# Side-chain substitutions in a minibinder against a MarR family regulator

A binding site made of hydrophobic helix faces with charged borders poses a twofold chemical problem. A binder must cover the leucine, methionine and aromatic side chains closely enough to exclude water, while leaving the neighbouring charges either solvated or paired. The target here, a MarR family transcriptional regulator, presented such a site to a three-helix minibinder of 64 residues. All structures and effects on binding were computed, and are plausible estimates rather than measurements.

Target sequence: MLQYEHFLDLLLDNAKKLFYPEEWVSLDLSLSKTEVFCLLWMERNTDITMSKITELLDIPMSTTTGVVNRLVKKGYIERYRSDNDRRIVLIRLTDSGVKLVEEVKQNAAHYFNLVTEALSEEEKTFLLQIFQKVMNHIATSQQKPEEKRTSSSIKNIPIE

Starting design: GRRELAESHARFYEEFARNGGPFPSSFYRFAFDFVEEPLRRGESDEELLEAMFFAMFFMLWWEQ

Predicted complex (target, then binder):
């Protein structure tokens, strides 16, 4: 019986759609992954400084400054002064930034439904458990240093 | 159930955020926060499921 292989093909085809940024951010294909990540963090953290967003993104301050400047120029983020100390500059999402984050989340939910609409509730649970198992296996494999080479394959998760 | 699965996923992401994994730690921290917040708020089983899948898709999307 080849039902298992057909199911895997369906999952891979729909998962590949999720790897196209335009499927997640339908209105602005010019956003980088780091810019989207910044917006997602800012939706969850209001009244935030450059230092805090640098910490959340875990990238250099100079890179963070560039990301924020581009998002301000695109109208998704704005700078403002703290009510408690006008010398402190904070950043926040604009109304357009909030709308964009909502669209990213809605598009992700849409692709979740496309991927899982044929699955029973038990199969959805099983898929999430398999994801955990695969990620744990990869992490364990990365911790064996005795024959470590310059590996470039860590970015591709093996199916089998 | 769904709540127990979501708790397992949140711990999974938190452990990788702390100890390292195949993705950068900031991604695991975001995934943890995204799953843990609806758990803490007592959201429905469907919202917990959506949170777990969003975190999984976010991780896979970043690899592109």
């Amino acid at each position: 019986m080849l039902q298992y292989e057909h199911f895997l093909d369906l999952l891979l085809d729909n998962a590949k759609k999720l790897f196209y940024p335009e499927e997640w951010v339908s209105l602005d294909l010019s956003l980088s992954k780091t810019e989207v990540f910044c917006l997602l963090w800012m939706e969850r953290n209001t009244d935030i400084t450059m230092s805090k967003i640098t910490e959340l993104l875990d990238i250099p301050m100079s890179t963070t400054t560039g990301v924020v400047n581009r998002l301000v120029k695109k109208g998704y983020i704005e700078r403002y002064r703290s009510d408690n100390d006008r010398r402190i500059v904070l950043i926040r999402l604009t109304d357009s930034g909030v709308k964009l984050v909502e669209e990213v989340k809605q598009n992700a939910a849409h692709y979740f439904n496309l991927v899982t609409e044929a699955l029973s509730e038990e199969e959805k649970t099983f898929l999430l458990q398999i994801f955990q198992k695969v990620m744990n296996h990869i992490a364990t494999s990365q911790q064996k240093p005795e024959e470590k080479r310059t590996s470039s394959s860590i970015k591709n998760i093996p199916i089998e | 159930g769904r709540r127990e699965l979501a708790e397992s996923h949140a711990r999974f992401y938190e452990e990788f955020a702390r100890n390292g994994g195949p993705f950068p730690s900031s991604f695991y921290r975001f995934a943890f926060d995204f799953v843990e917040e609806p758990l803490r708020r007592g959201e429905s089983d469907e919202e917990l499921l959506e949170a777990m899948f969003f975190a999984m898709f976010f991780m896979l999307w970043w690899e592109q």

Each variant was made from the best design so far and compared with it. Substitutions always refer to the binder.

## 1. Variant D33E

Asp33, in the binder's second helix, formed a salt bridge and a backbone hydrogen bond with target Arg44. The prediction for D33E was greatly impaired binding, and the starting design was kept. The variant could not be placed reliably on the target. Glutamate retains the charge but adds a methylene group, so the reach of the carboxylate may have mattered.

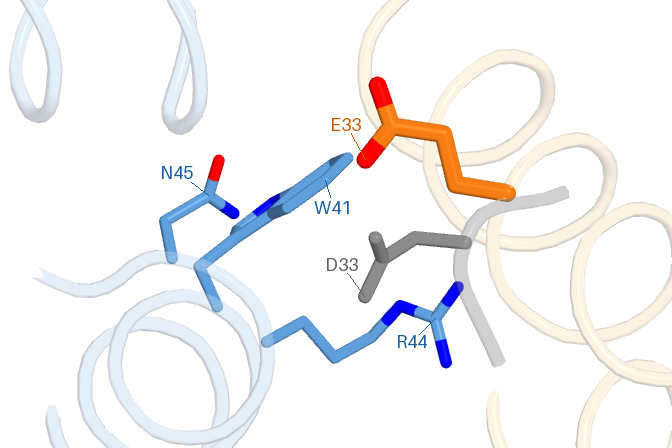
D33E beside target Trp41, Arg44 and Asn45, with the old side chain in gray, the new one in orange and target residues in blue. The close-ups each come from a single predicted structure, whose polar contacts are dashed; the text counts only contacts that most of the models share.

## 2. Variant D33W/F57I

D33W replaced the same partner of Arg44, while F57I replaced a third-helix ring that lay against target Leu18, Phe112 and Val115. Introduced together, they were a large setback for predicted binding and were dropped. No dependable binding geometry emerged. Either the lost charge or the reduced hydrophobic coverage could have been responsible.

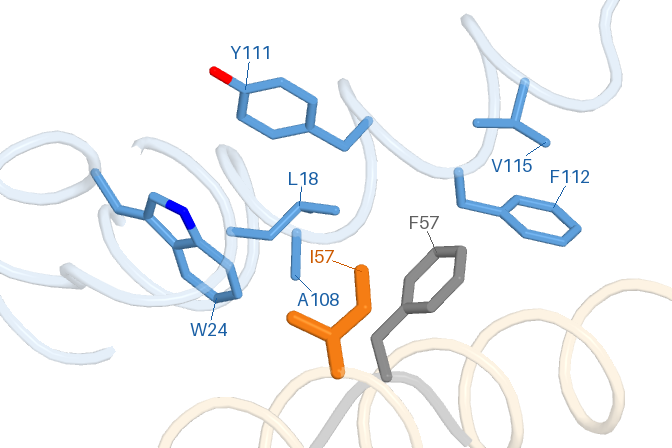
F57I among target Leu18, Tyr111, Phe112 and Val115.

## 3. Variant F54Y

F54Y added a hydroxyl to a third-helix ring that rested on target Ala108. Owing to this substitution, the modelled complex weakened sharply, and the starting design remained the best so far. The binder's position was too uncertain for contacts to explain the result.

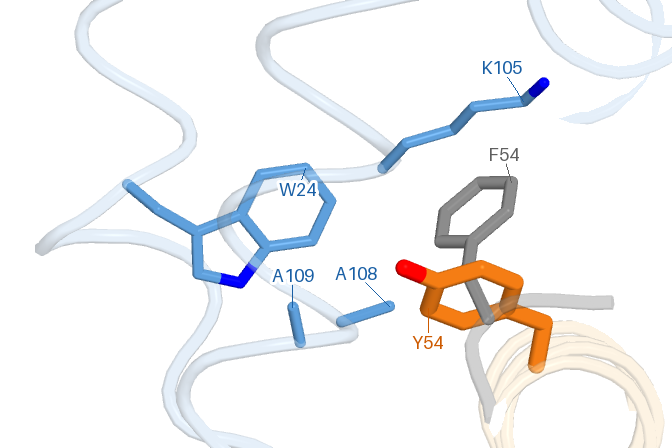
F54Y near target Trp24, Lys105, Ala108 and Ala109.

## 4. Variant F16Q/F30Y/F54Y

Here F54Y was combined with F16Q and F30Y. Binder Phe16, in the first helix, had touched target Met135, Asn136 and Ala139, while Phe30, in the second, lay against Phe37, Leu40, Trp41 and Arg44. The calculation indicated improved binding, and all three substitutions were carried forward.

Both tyrosines kept the partners of the rings they replaced, whereas Gln16 only grazed Ala139. Elsewhere, binder Ser26 reached target Leu57 and binder Arg29 paired with target Asp58, although some packing by the first helix and the following loop was lost. No single substitution could be credited, but the effect of Tyr54 evidently depended on the surrounding sequence.

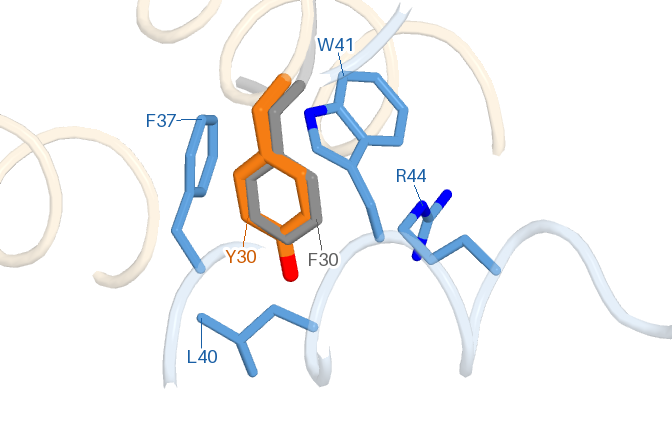
F30Y with target Phe37, Leu40, Trp41 and Arg44.

## 5. Variant F58W

F58W enlarged a third-helix ring in contact with target Phe37 and Leu40. In this binder it was a predicted setback and was not retained. Trp58 kept Leu40 but exchanged Phe37 for Val104, and the salt bridge from binder Arg29 to target Asp58 disappeared. The indole probably needed more room than the site offered, forcing adjustments that new hydrogen bonds to the target backbone did not repay.

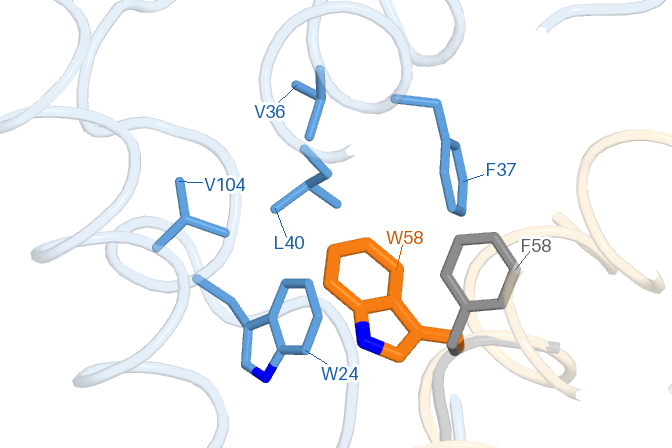
F58W among target Val36, Phe37, Leu40 and Val104.

## 6. Variant G21R/L60A

G21R altered a loop glycine with no persistent target contact, and L60A shortened a third-helix leucine that touched target Ala15 and Phe131. With these substitutions the computed complex became far weaker, and both were discarded. No reliable arrangement was obtained. Alanine may have left a hydrophobic cavity, or the loop may have needed the backbone freedom of glycine.

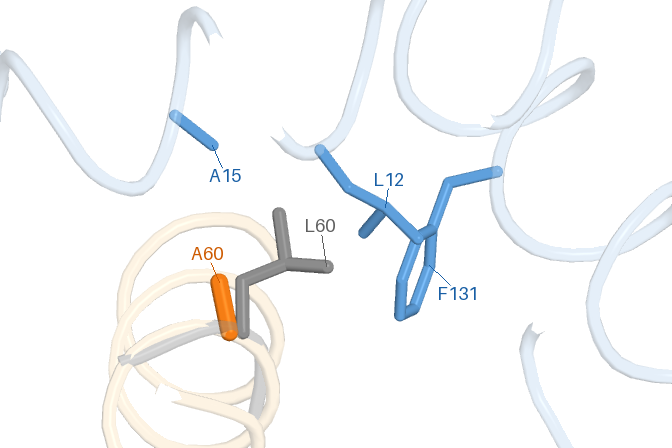
L60A, laid onto the earlier design's pose, near target Leu12, Ala15 and Phe131.

## 7. Variant L5R

Leu5, in the binder's first helix, lay against target Leu128 and Gln129. For L5R the model returned severely impaired binding, so leucine stayed. The variant had no well-defined position on the target. A plausible cause was the cost of bringing a strongly hydrated guanidinium group up to the nonpolar side chain of Leu128.

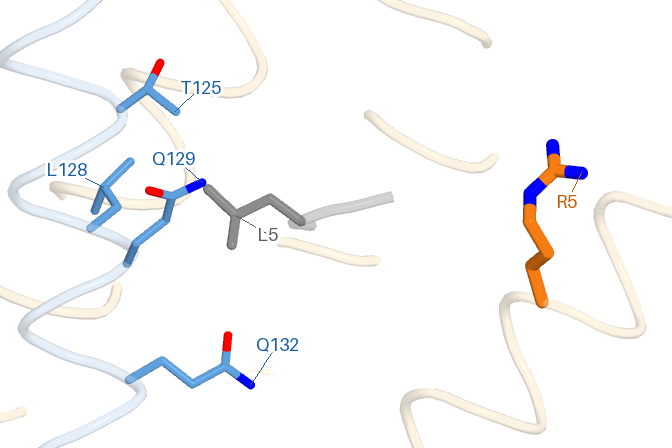
L5R, superimposed on the earlier design's pose, with target Thr125, Leu128, Gln129 and Gln132.

## 8. Variant R29L/E37K/W61E

In the binder's second helix, Arg29 touched target Trp41 and paired with Asp58, while Glu37 paired with target Arg44. Trp61, in the third helix, covered target Phe19, Lys33 and Val36. Introducing R29L, E37K and W61E was a major setback for predicted binding, and none was kept.

The binder shifted on the target. Leu29 found no lasting partner, Lys37 placed a positive charge near Arg44, and Glu61 made only a backbone hydrogen bond to Lys33. Lost salt bridges, repulsion and lost aromatic packing could all have contributed.

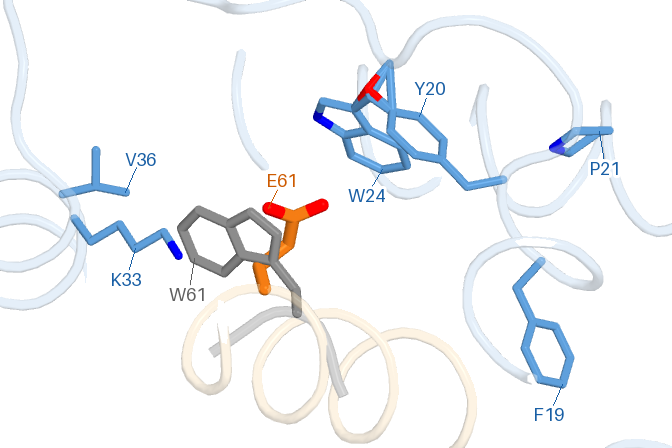
W61E beside target Phe19, Tyr20, Lys33 and Val36.

## 9. Variant D33E/W61A/W62Y

D33E again lengthened a partner of target Arg44, W61A removed the indole from target Phe19, Lys33 and Val36, and W62Y replaced its neighbour, which touched target Lys33 and Phe37. As a result the modelled complex weakened, and the variant was set aside.

Glu33 lay against target Trp41 without bridging to Arg44, consistent with aspartate having the more suitable length. Ala61 scarcely reached target Tyr20, while Tyr62 preserved the earlier packing. The penalty was milder than for D33E alone, but the parent design differed and the individual effects could not be separated.

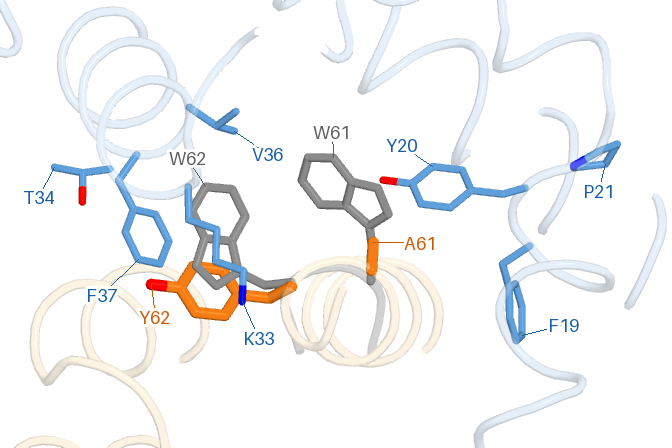
W61A and W62Y with target Phe19, Tyr20, Lys33, Val36 and Phe37.

## 10. Variant F27V/E63Q

Binder Phe27, in the second helix, touched target Phe37, whereas Glu63, at the end of the third, had no regular partner. The prediction for F27V with E63Q was improved binding, making this the best design so far.

Val27 still reached Phe37, and Gln63 met target Leu12. Binder Met59 and Trp61 gained contacts with target Phe131 and Tyr20, respectively. A smaller side chain may have eased packing, or a neutral amide may have been easier than a carboxylate to place beside leucine.

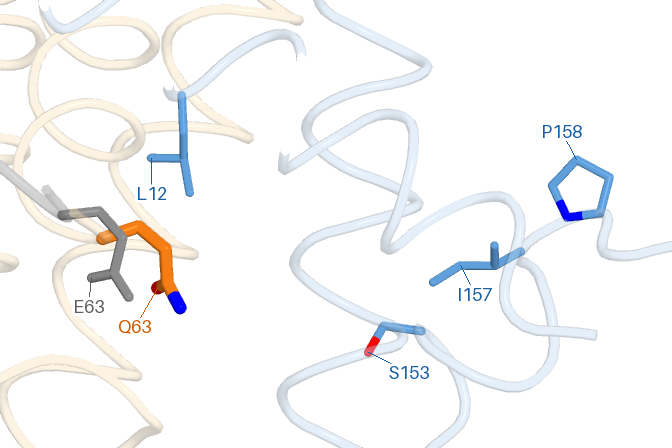
E63Q near target Leu12, Ser153, Ile157 and Pro158.

## 11. Variant R2V/F32R/L49Q

R2V removed a first-helix salt bridge to target Glu121, F32R changed a second-helix residue with no sustained target contact, and L49Q replaced a third-helix leucine lying along target Lys124. Together they were roughly neutral for predicted binding and were not adopted.

Val2 only brushed target Thr125, and Arg32 remained uninvolved. Gln49 kept Lys124 and formed a hydrogen bond to Thr125. Either the salt bridge contributed little, or gains elsewhere offset its loss.

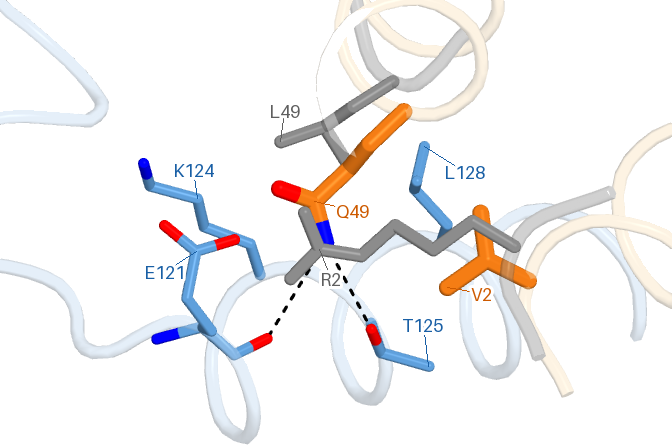
L49Q and R2V beside target Glu121, Lys124, Thr125 and Leu128.

## 12. Variant Y30F

Y30F restored the original ring where tyrosine had contacted target Phe37, Leu40, Trp41 and Arg44. Owing to this reversion, the computed complex strengthened, and Phe30 was carried forward.

The ring kept the same partners, while binder Tyr54 gained target Phe112 and binder Phe57 gained Val115. This largely nonpolar patch probably offered the hydroxyl little in return for desolvation. The result also suggested that F30Y had not driven the gain in variant 4, although the background had since changed.

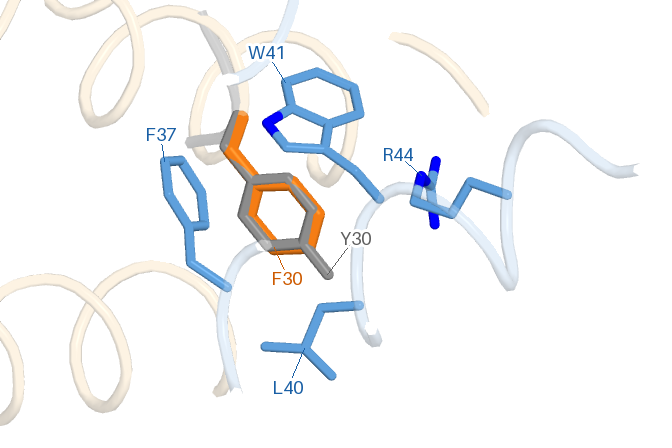
Y30F against target Phe37, Leu40, Trp41 and Arg44.

## 13. Variant F53Q/Q63L

Phe53, in the binder's third helix, sat among target Phe112, Thr116, Lys124, Leu127 and Leu128, while Gln63 now only skimmed target Lys33. The model gave impaired binding for F53Q with Q63L, and neither was retained.

Gln53 kept only Phe112 and Leu128, and Leu63 met target Lys16. Placing a smaller, polar side chain in a mostly hydrophobic pocket was the likelier cause, although it was not tested alone.

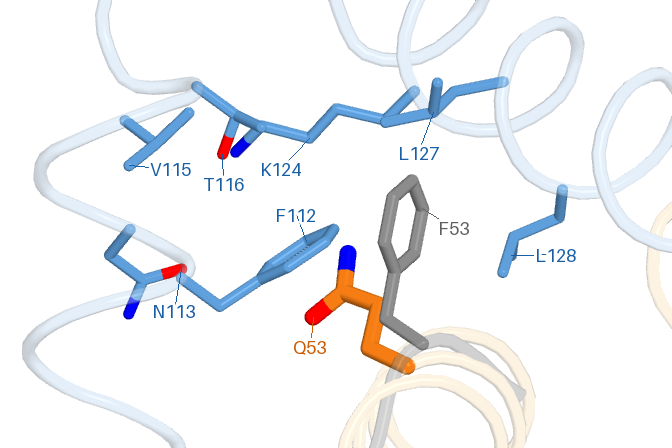
F53Q among target Phe112, Thr116, Lys124, Leu127 and Leu128.

## 14. Variant E50L

Glu50, in the binder's third helix, rested against target Phe112. Introduced here, E50L was a severe setback for predicted binding, and glutamate was kept.

Leu50 still touched Phe112, but binder Pro22, Phe57 and Phe58 lost their respective contacts with target Ala139, Val115 and Phe19. Leucine would seem a natural partner for an aromatic ring, and the local contact did not explain the penalty. The scattered losses hinted at a change in how the binder was seated.

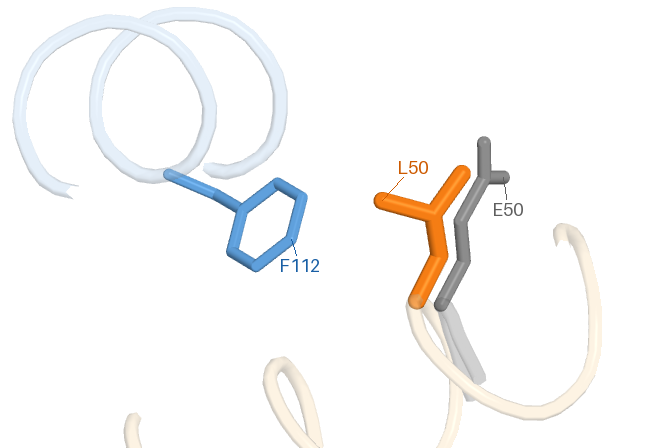
E50L beside target Phe112.

## 15. Variant F34L

F34L reduced a second-helix side chain that leaned on target Arg44. With this substitution the modelled complex grew stronger, and the variant became the best design so far. Leu34 hardly reached Arg44 and no other contact changed, so the contacts offered no clear explanation. The smaller residue possibly left the arginine more room to pair with binder Asp33 and Glu37.

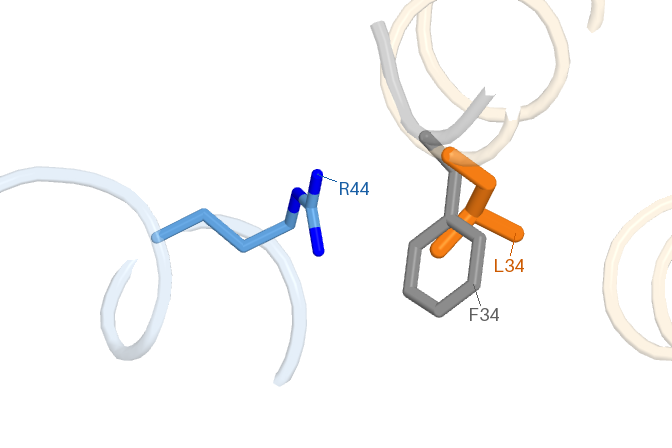
F34L beside target Arg44.

## 16. Variant H9F

His9, in the binder's first helix, touched target Leu128 and Gln132 and formed a hydrogen bond to the Leu128 backbone. The calculation for H9F showed essentially unaltered binding, and histidine was retained.

Phe9 kept both packing partners and added target Phe131, but gave up the hydrogen bond. Binder Ser8 also lost its backbone hydrogen bond to Gln132. Added nonpolar contact appeared to balance these polar losses.

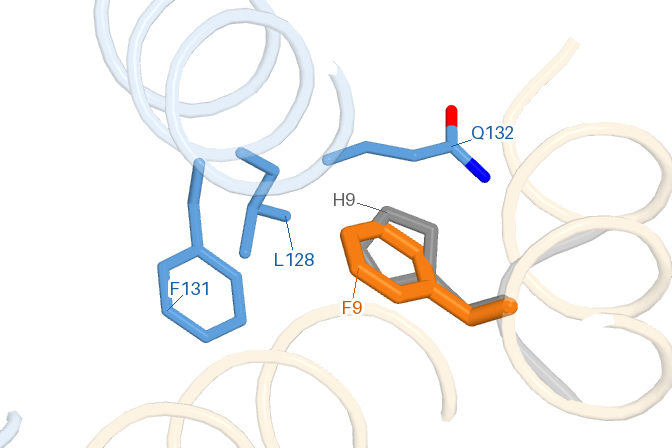
H9F with target Leu128, Phe131 and Gln132.

## 17. Variant Y13L/Y54M

Binder Tyr13, in the first helix, made marginal contact with target Phe131, while Tyr54 covered target Ala108, Ala109 and Phe112. In combination, Y13L and Y54M set predicted binding back and were not kept.

Leu13 had no stable target contact, and Met54 retained Ala108 and Phe112 but lost Ala109. A flat ring may have covered the small alanines better than a flexible chain did, although a contribution from Y13L could not be excluded.

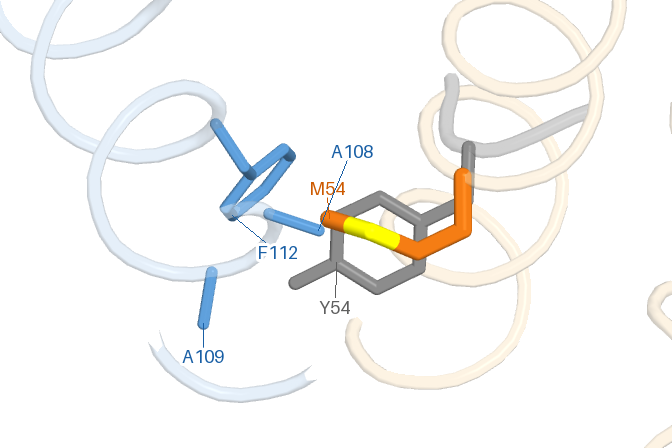
Y54M against target Ala108, Ala109 and Phe112.

## The final design and the preferences of the site

Variant 15 was the best design overall. It carried F16Q, F27V, F34L, F54Y and E63Q, had a confidently modelled interface, and was predicted to bind far better than the starting design.

Final design: GRRELAESHARFYEEQARNGGPFPSSVYRFAFDLVEEPLRRGESDEELLEAMFYAMFFMLWWQQ

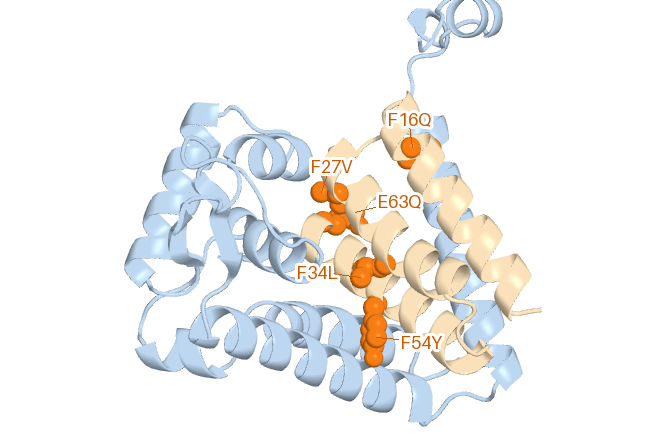
The whole final complex, with the target in pale blue, the binder in pale orange and the side chains that differ from the start as orange spheres.

The predictions favored a hydrophobic, largely aromatic face on the binder's third helix. Phe53, Tyr54 and Phe57 surrounded target Phe112, Leu60 met target Phe131, and Phe58, Trp61 and Trp62 covered the region around target Phe19, Lys33 and Phe37. Much of the support for these positions came from combined substitutions. Single substitutions more directly favored leucine over arginine at binder position 5, phenylalanine over tyrosine at 30, and phenylalanine over tryptophan at 58.

At the polar margins, the models favored acidic partners for target Arg44, namely the short Asp33 and probably Glu37. They also preferred glutamate to leucine at binder position 50. Leucine outperformed phenylalanine at 34, positions 16 and 27 did not require a ring, and position 9 accepted either histidine or phenylalanine. The changes to avoid, according to these predictions, were placing charge against hydrophobic patches or positive charge beside Arg44, cutting back the large nonpolar side chains of the third helix, and adding bulk or hydrophobicity without regard to fit.